Scientist: A lone tryptophan sits on a helix of this target, among leucines and acidic side chains. The protein is a plasmid stabilization system component from Nitrosomonadales, and the binder is a nanobody, numbered sequentially along its chain.

Target: MPVRFASSAEADLLDLWLVIAEDNLTAADTVLDSIYGTAMLIGTQPEMGRARPELAEGLRSFPTKTPYNIFYLPDSDGVIVIRVLRHARDIDAEFF

Starting nanobody: QVQLVESGGGLVQAGGSLRLSCAASGSITSLSVGGWYRQAPGKERELVAAITSRGRTAYADSVKGRFTISRDNAKNTVYLQMNSLKPEDTAVYYCNFKEFFFGRFGPGSEDYWGKGTPVTVSS

Predicted complex (target, then binder):
């Protein structure tokens, strides 16, 4: 199943990498790789995430084993990752 | 393939300043990280400063307040202004660009590195 990344998600990933890299380059790479692996897993089972209709129609979220959650939508023949946000962040529909 | 050309290194007295430049010869994607790393003899290469194509910066604690990274996306060039230099800043400085797309850095994790520009800070 194809997994695509919206420009908003790519910006999130780049920003989180840089924040972590300021303290620990190896940790930054590890977090990014873990999130990428989870995104690929979502591509194999697109309905495994929790439905989040209160945020946007069709939106699902899935926690990674890092402090970050993946937010994604169905796409024509796969999924598109919309945002990657810290799980403790207060989130509303304007993020989507 | 992208080639990186560093310039601006040299010998400087403690307390002095240098400005490093790193120009990329090829196209760089709209999302990227340009950075400066340094390696002193017998030590591992360490991050000095990094700047994203969107302008977000990061600095090693040892250089905060003394060094400023900037970039000119139109010229594919990153700059490192190094002020209040100390003998401990003596190293070979390498510039690096990491292209970001498809949820990660580079297809197959490719990085581009310069040849390095030596900086010597005398006491």
């Amino acid at each position: 199943m194809p997994v695509r990344f919206a420009s908003s998600a790519e910006a999130d990933l780049l920003d989180l990498w840089l924040v972590i890299a300021e303290d620990n380059l190896t940790a930054a790479d590890t977090v990014l790789d873990s999130i990428y692996g989870t995104a690929m897993l979502i591509g194999t089972q697109p309905e495994m995430g929790r439905a989040r209709p209160e945020l946007a129609e069709g939106l699902r979220s899935f926690p990674t084993k890092t402090p970050y959650n993946i937010f994604y939508l169905p796409d024509s023949d796969g999924v598109i990752v919309i945002r990657v946000l810290r799980h403790a962040r207060d989130i509303d529909a304007e993020f989507f | 393939q992208v080639q990186l050309v560093e310039s601006g290194g040299g010998l400087v007295q403690a307390g002095g300043s240098l400005r490093l430049s790193c120009a990329a010869s090829g196209s760089i994607t709209s999302l990227s990280v340009g950075g400066w790393y340094r390696q002193a003899p017998g030590k591992e290469r360490e991050l000095v400063a990094a700047i994203t194509s969107r302008g977000r910066t990061a600095y090693a604690d040892s250089v905060k307040g003394r060094f400023t990274i900037s970039r000119d996306n139109a010229k594919n060039t990153v700059y490192l202004q190094m002020n209040s230099l100390k003998p401990e800043d003596t190293a070979v400085y390498y510039c690096n660009f990491k292209e970001f797309f498809f949820g990660r850095f580079g297809p197959g994790s490719e990085d581009y590195w310069g040849k390095g520009t030596p900086v010597t800070v005398s006491s």

How do they meet?

Colleague: Every structure and binding effect here is computed, not measured, and may be mistaken. The nanobody's CDR3 covers that tryptophan, W17, and nearby target residues E10, L13, L14 and L32. CDR2 lies along the target's D15, L18 and E22.

Scientist: Could L31V, F100I and R104K give the binder a tighter hold?

Colleague: No, the predicted hold is looser. V31 in CDR1 adds contact with the target's L14, but in CDR3, I100 only grazes the leucines that F100 covered, and K104 leaves target Y36. The pose shifts, and backbone hydrogen bonds to E10 and E22 disappear. Isoleucine may be too small here, though the mutations can't be separated.

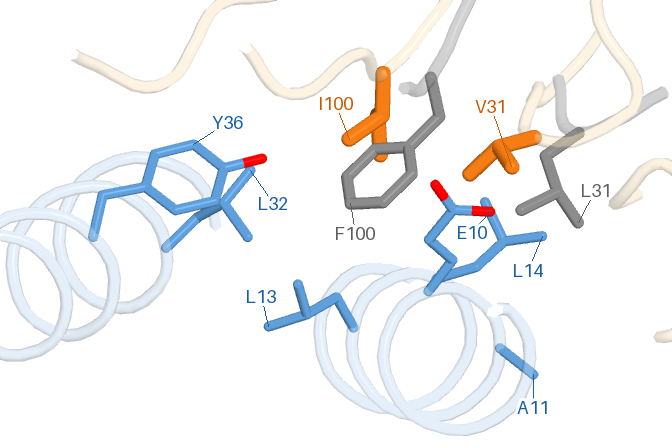
F100I and L31V near target E10, L14 and L32, with old side chains gray, new ones orange and target residues blue. Throughout, dashed lines are the polar contacts of just the one model drawn; the text goes by what most predictions agree on, which may be fewer bonds.

Scientist: In which direction does R56Y push binding?

Colleague: Downward, by prediction. In CDR2, R56 forms a salt bridge with the target's D15. Tyrosine lies against L18 and V19 instead, which apparently doesn't repay losing a positive charge beside that aspartate.

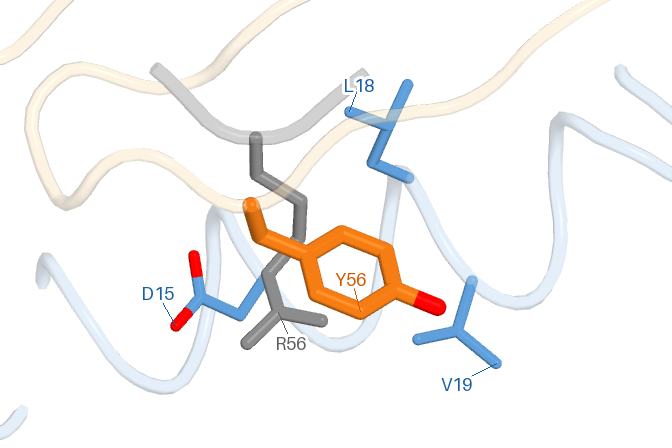
R56Y beside target D15, L18 and V19.

Scientist: Is a variant with R56K and K98R likely to gain or lose affinity?

Colleague: It is predicted to gain, and becomes the parent sequence. K56 stays against the target's D15, still positive though without the salt bridge. In CDR3, R98 trades contact with W17 for a salt bridge to target D29, perhaps through arginine's longer reach. Framework Y37 also meets target L25. Either mutation could be responsible.

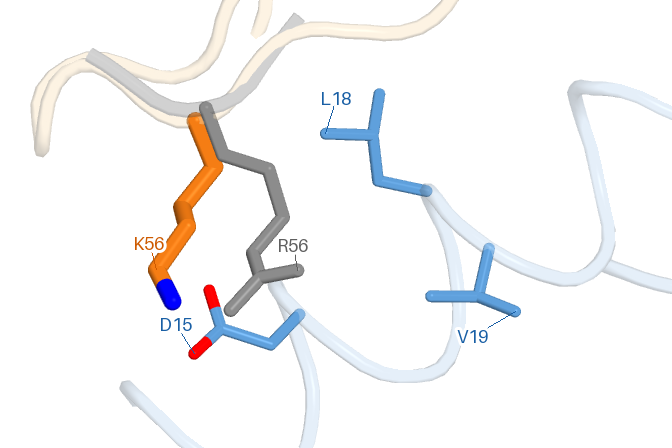
R56K beside target D15, L18 and V19.

Scientist: How would you describe the impact of A58K, Y59F and F100Y?

Colleague: Strongly negative, the prediction says. K58 in CDR2 adds hydrogen bonds to the target backbone at A21 and E22, but F59 loses its backbone bond to E22. Y100 moves from E10 and L13 to hydrogen-bond with W17. The pose shifts and CDR3's bonds to E10 break, so the new bonds come at a price.

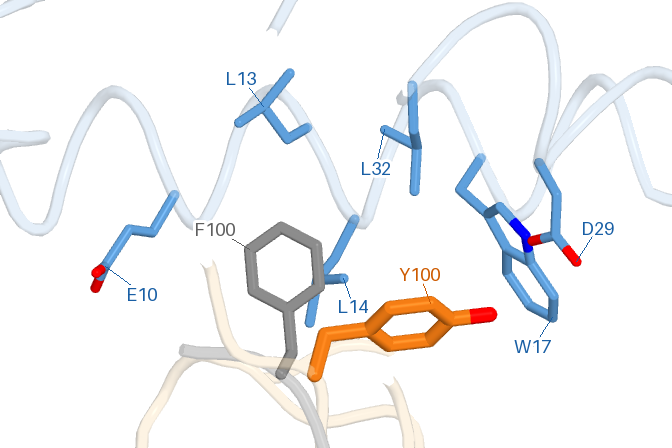
F100Y among target L14, W17 and L32.

Scientist: Would T52Y with F105L tighten the hold?

Colleague: No, a much looser hold is expected. Y52 in CDR2 hydrogen-bonds to the target's D15 but gives up L14. In CDR3, F105 covered target L14, W17 and L32, whereas leucine merely brushes Y36. Uncovering that hydrophobic patch is a plausible cost.

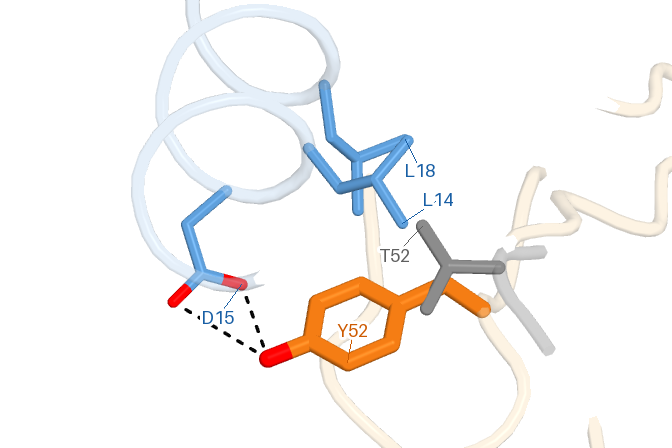
T52Y near target L14, D15 and L18.

Scientist: Which way do K56N, A58H and R104F move binding?

Colleague: Steeply downward in the model. N56 still touches the target's D15 but is uncharged, and F104 hardly reaches Y36. H58 hydrogen-bonds to target E22, yet the pose shifts, and E22 loses its bond to the binder's Y59 and its salt bridge to framework K64.

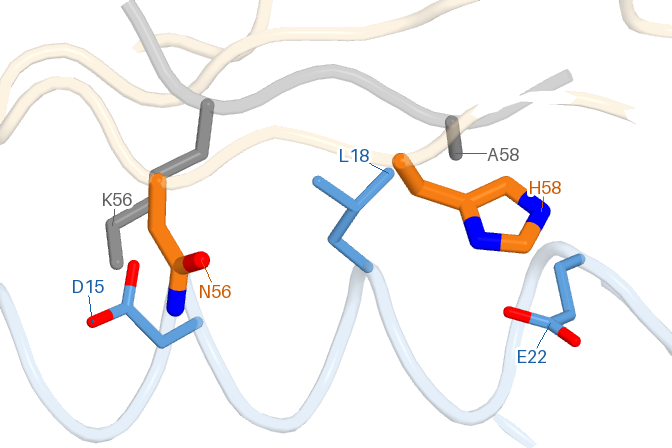
A58H and K56N along target D15, L18 and E22.

Scientist: Should L31V, R54Y and F105Y together gain or lose affinity?

Colleague: They are predicted to lose it. V31 moves from the target's E10 to L14, and Y54 in CDR2 hydrogen-bonds to D15 and the A11 backbone. But Y105 has no lasting contact, again vacating the patch around W17, which may outweigh those bonds.

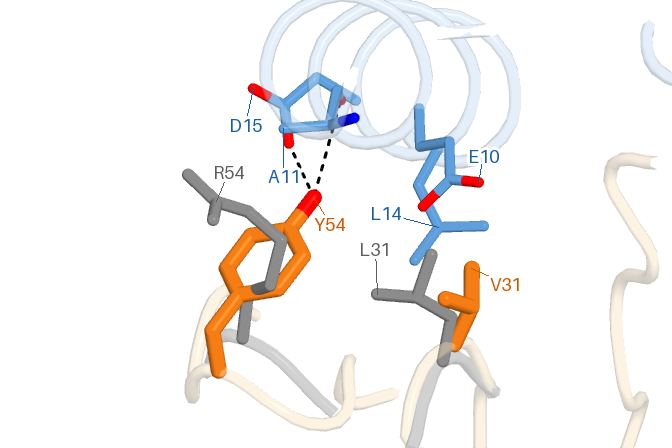
R54Y and L31V near target E10, A11, L14 and D15.

Scientist: What is the impact of F100L, F101Y and G103R, all in CDR3?

Colleague: Very negative, most likely. L100 slides from the target's E10 and L13 toward W17 and L32, and Y101 finds no stable partner. R103's backbone bonds to target Y36 instead of E10, while the binder's F105 loses L14 and R104 loses Y36. The loop seems to settle less well.

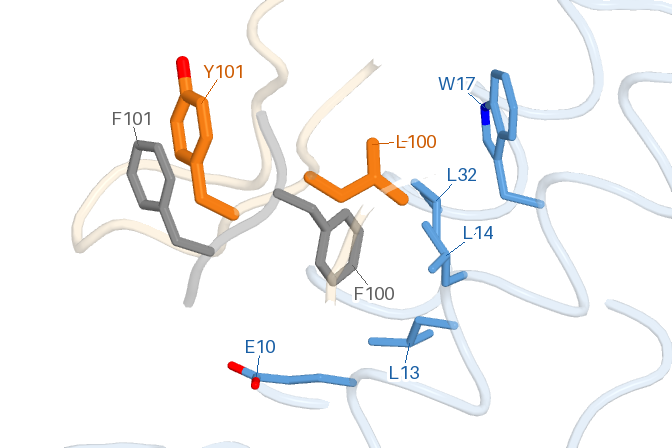
F100L and F101Y near target E10, L13, L14 and W17.

Scientist: Could S32N, R104P and P107L make the hold tighter?

Colleague: Yes, a tighter hold is predicted, so this becomes the parent sequence. N32 in CDR1 only skims the target's L14, as serine did. P104 gives up resting on target Y36, but L107 lies against L32 and Y36, where proline had no regular contact. CDR3 rearranges, with F100 reaching W17 and F102 taking over E10 and L13. The added hydrophobic cover may help, and proline may stiffen the loop.

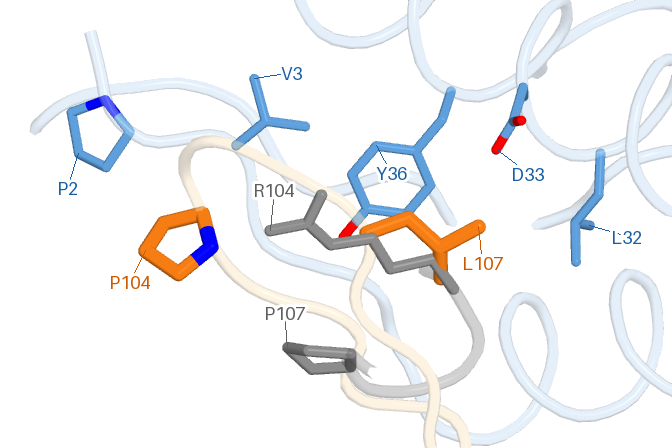
R104P and P107L near target P2, V3, L32 and Y36, with the old binder laid onto the new pose.

Scientist: Where do V33I, P104R and G106S push binding?

Colleague: Nowhere much; predicted binding stays put, as does the parent sequence. I33 in CDR1 extends from the target's W17 to L14 and L18, S106's backbone bonds to Y36, and R104 remains as peripheral as proline. The contacts don't explain why these additions bring no gain.

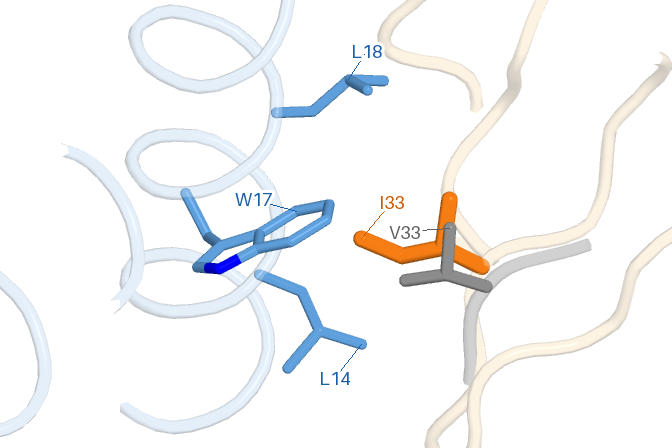
V33I against target L14, W17 and L18.

Scientist: Is L31V alone likely to gain or lose affinity?

Colleague: Likely to gain, and it joins the parent sequence. L31 has no persistent contact by now, while the shorter, branched valine seems to fit against the target's E10 and L14. The binder's F102 and L107 also pick up target L32 and D33, respectively. Both earlier variants with L31V fared worse, so its companions or the older CDR3 arrangement may have hidden its value.

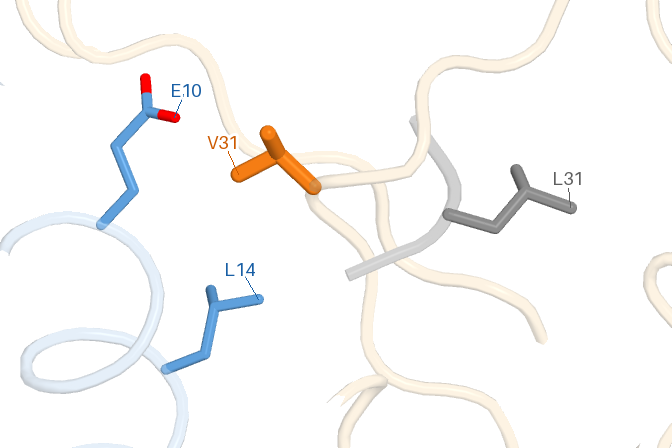
L31V beside target E10 and L14, with the old binder laid onto the new pose.

Scientist: How would you describe the effect of F105S?

Colleague: Negligible, most likely, and it isn't kept. In the rearranged loop, F105 only brushes the target's Y36, and serine does the same. The ring has already left the hydrophobic patch, so there is presumably little to lose.

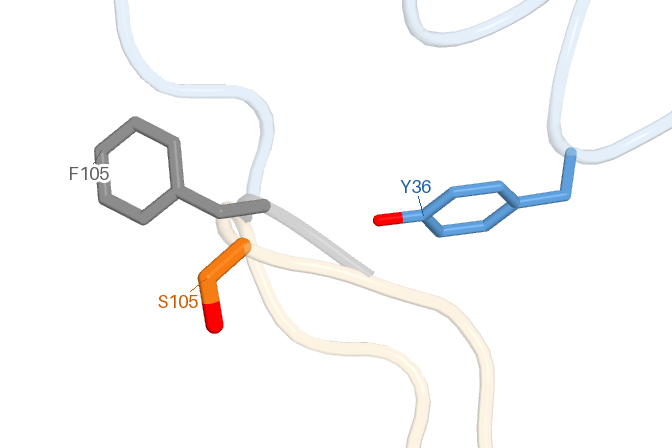
F105S near target Y36.

Scientist: Might R54K and F100Y strengthen the hold?

Colleague: No, the predicted hold is far looser, and no reliable pose emerges. In the parent sequence, R54 bridges the target's D12 and D15, while F100 covers L14, W17 and L32. Lysine may span two carboxylates poorly, or a hydroxyl may sit badly among leucines, but without a pose these are guesses.

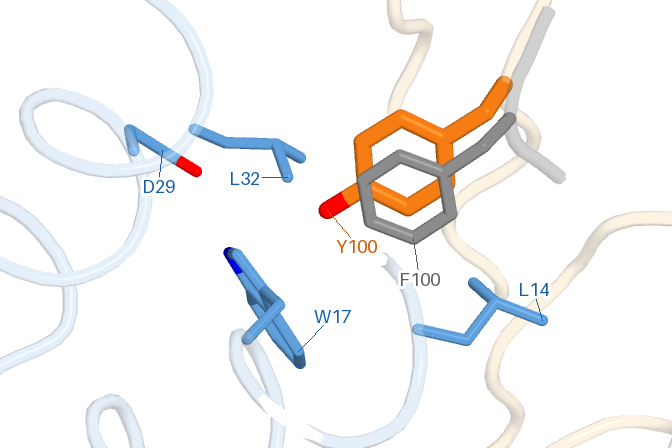
F100Y with target L14, W17, D29 and L32.

Scientist: In which direction do T57V, Y59K and G103I take binding?

Colleague: Downward, as modelled. In CDR2, V57 stays marginal to the target's L18, and K59 loses the backbone bond to E22 despite its complementary charge. I103 keeps glycine's backbone bond to Y36, but the binder's F102 slips off target L32 and L107 off D33, perhaps because a bulky residue distorts the turn.

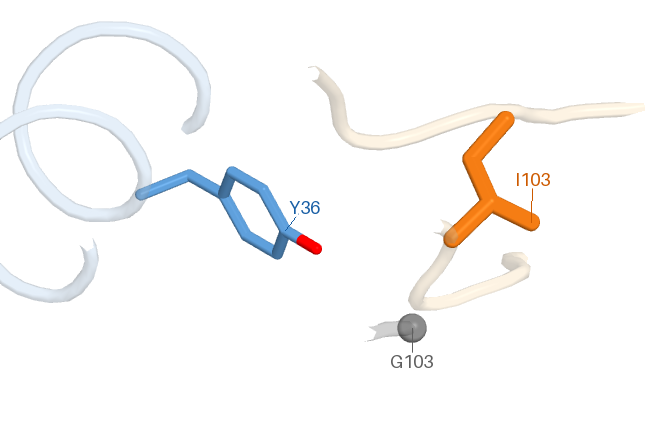
G103I next to target Y36.

Scientist: Would you expect R54D with F102Q to gain or lose affinity?

Colleague: To lose heavily, by prediction, with no trustworthy pose. R54 sits near the target's like-charged R83, but aspartate would face acidic D12 and D15. Glutamine replaces a ring nestled among target F5, E10, L13, L14 and L32 with a polar group. Either could account for it.

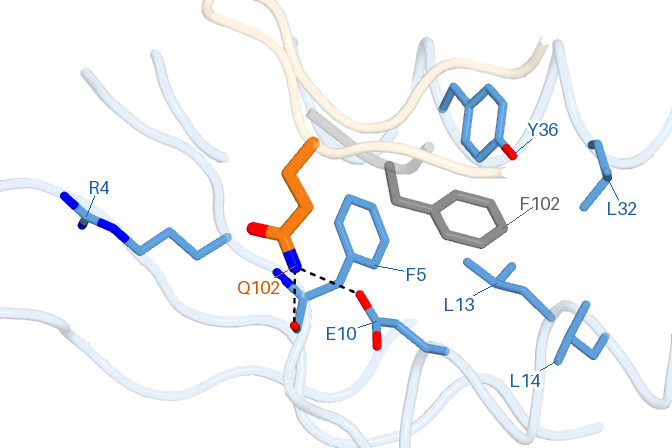
F102Q with target F5, E10, L13, L14 and L32.

Scientist: And the impact of S53T, F105Y and G106T?

Colleague: Positive, most likely, and all are kept. T53 in CDR2 just grazes the target's L14, as before. Y105 gains a backbone hydrogen bond to target Y36 and T106 retains one, although F102 loses L14. Since these are backbone bonds, the benefit may come from loop shape. F105Y appeared in a poorer variant earlier, when that position still covered W17.

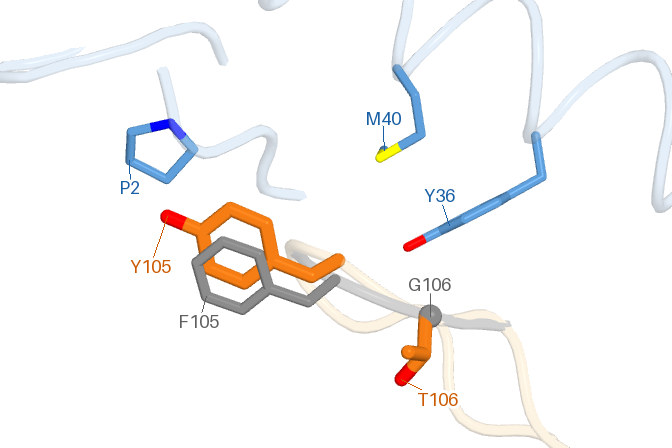
F105Y and G106T near target P2, Y36 and M40.

Scientist: Which design is best overall?

Colleague: That last variant, with a confidently modelled interface and far better predicted binding than the start. It carries L31V, S32N, S53T, R56K, K98R, R104P, F105Y, G106T and P107L.

Final nanobody: QVQLVESGGGLVQAGGSLRLSCAASGSITSVNVGGWYRQAPGKERELVAAITTRGKTAYADSVKGRFTISRDNAKNTVYLQMNSLKPEDTAVYYCNFREFFFGPYTLGSEDYWGKGTPVTVSS

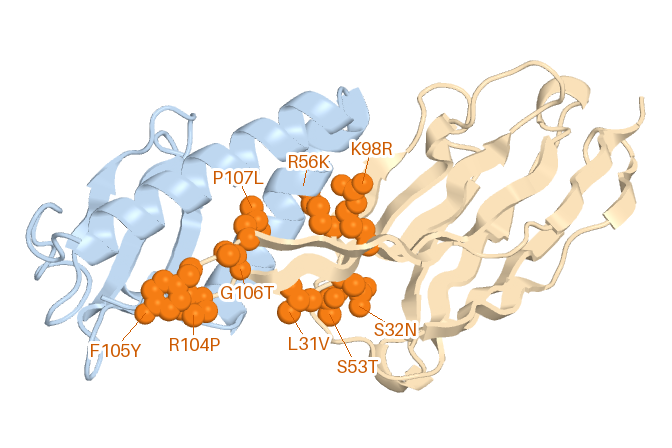
The final complex, with the target pale blue, the binder pale orange and side chains that differ from the start as orange spheres.

Scientist: So what does this target want from a binder?

Colleague: The predictions favor hydrophobic cover bordered by positive charge. The binder's F100 covers target L14, W17 and L32, and F102 covers F5 and L13. Valines at 31 and 33 meet L14, and L107 meets L32 and Y36. Around them, R54 pairs with target D12 and D15, K56 sits by D15, and R98 pairs with D29. Small T52 and A58 lie against target L18, while backbone bonds run from Y59 to E22 and from positions 103, 105 and 106 to Y36. The side chains at 104 and 105 seem to matter less once CDR3 rearranges.

The predictions discourage removing the positive charge at 54 or 56, replacing F100, F102 or Y59, and enlarging 52, 58 or 103. Only R56Y tests one of those cautions alone, so the rest are provisional.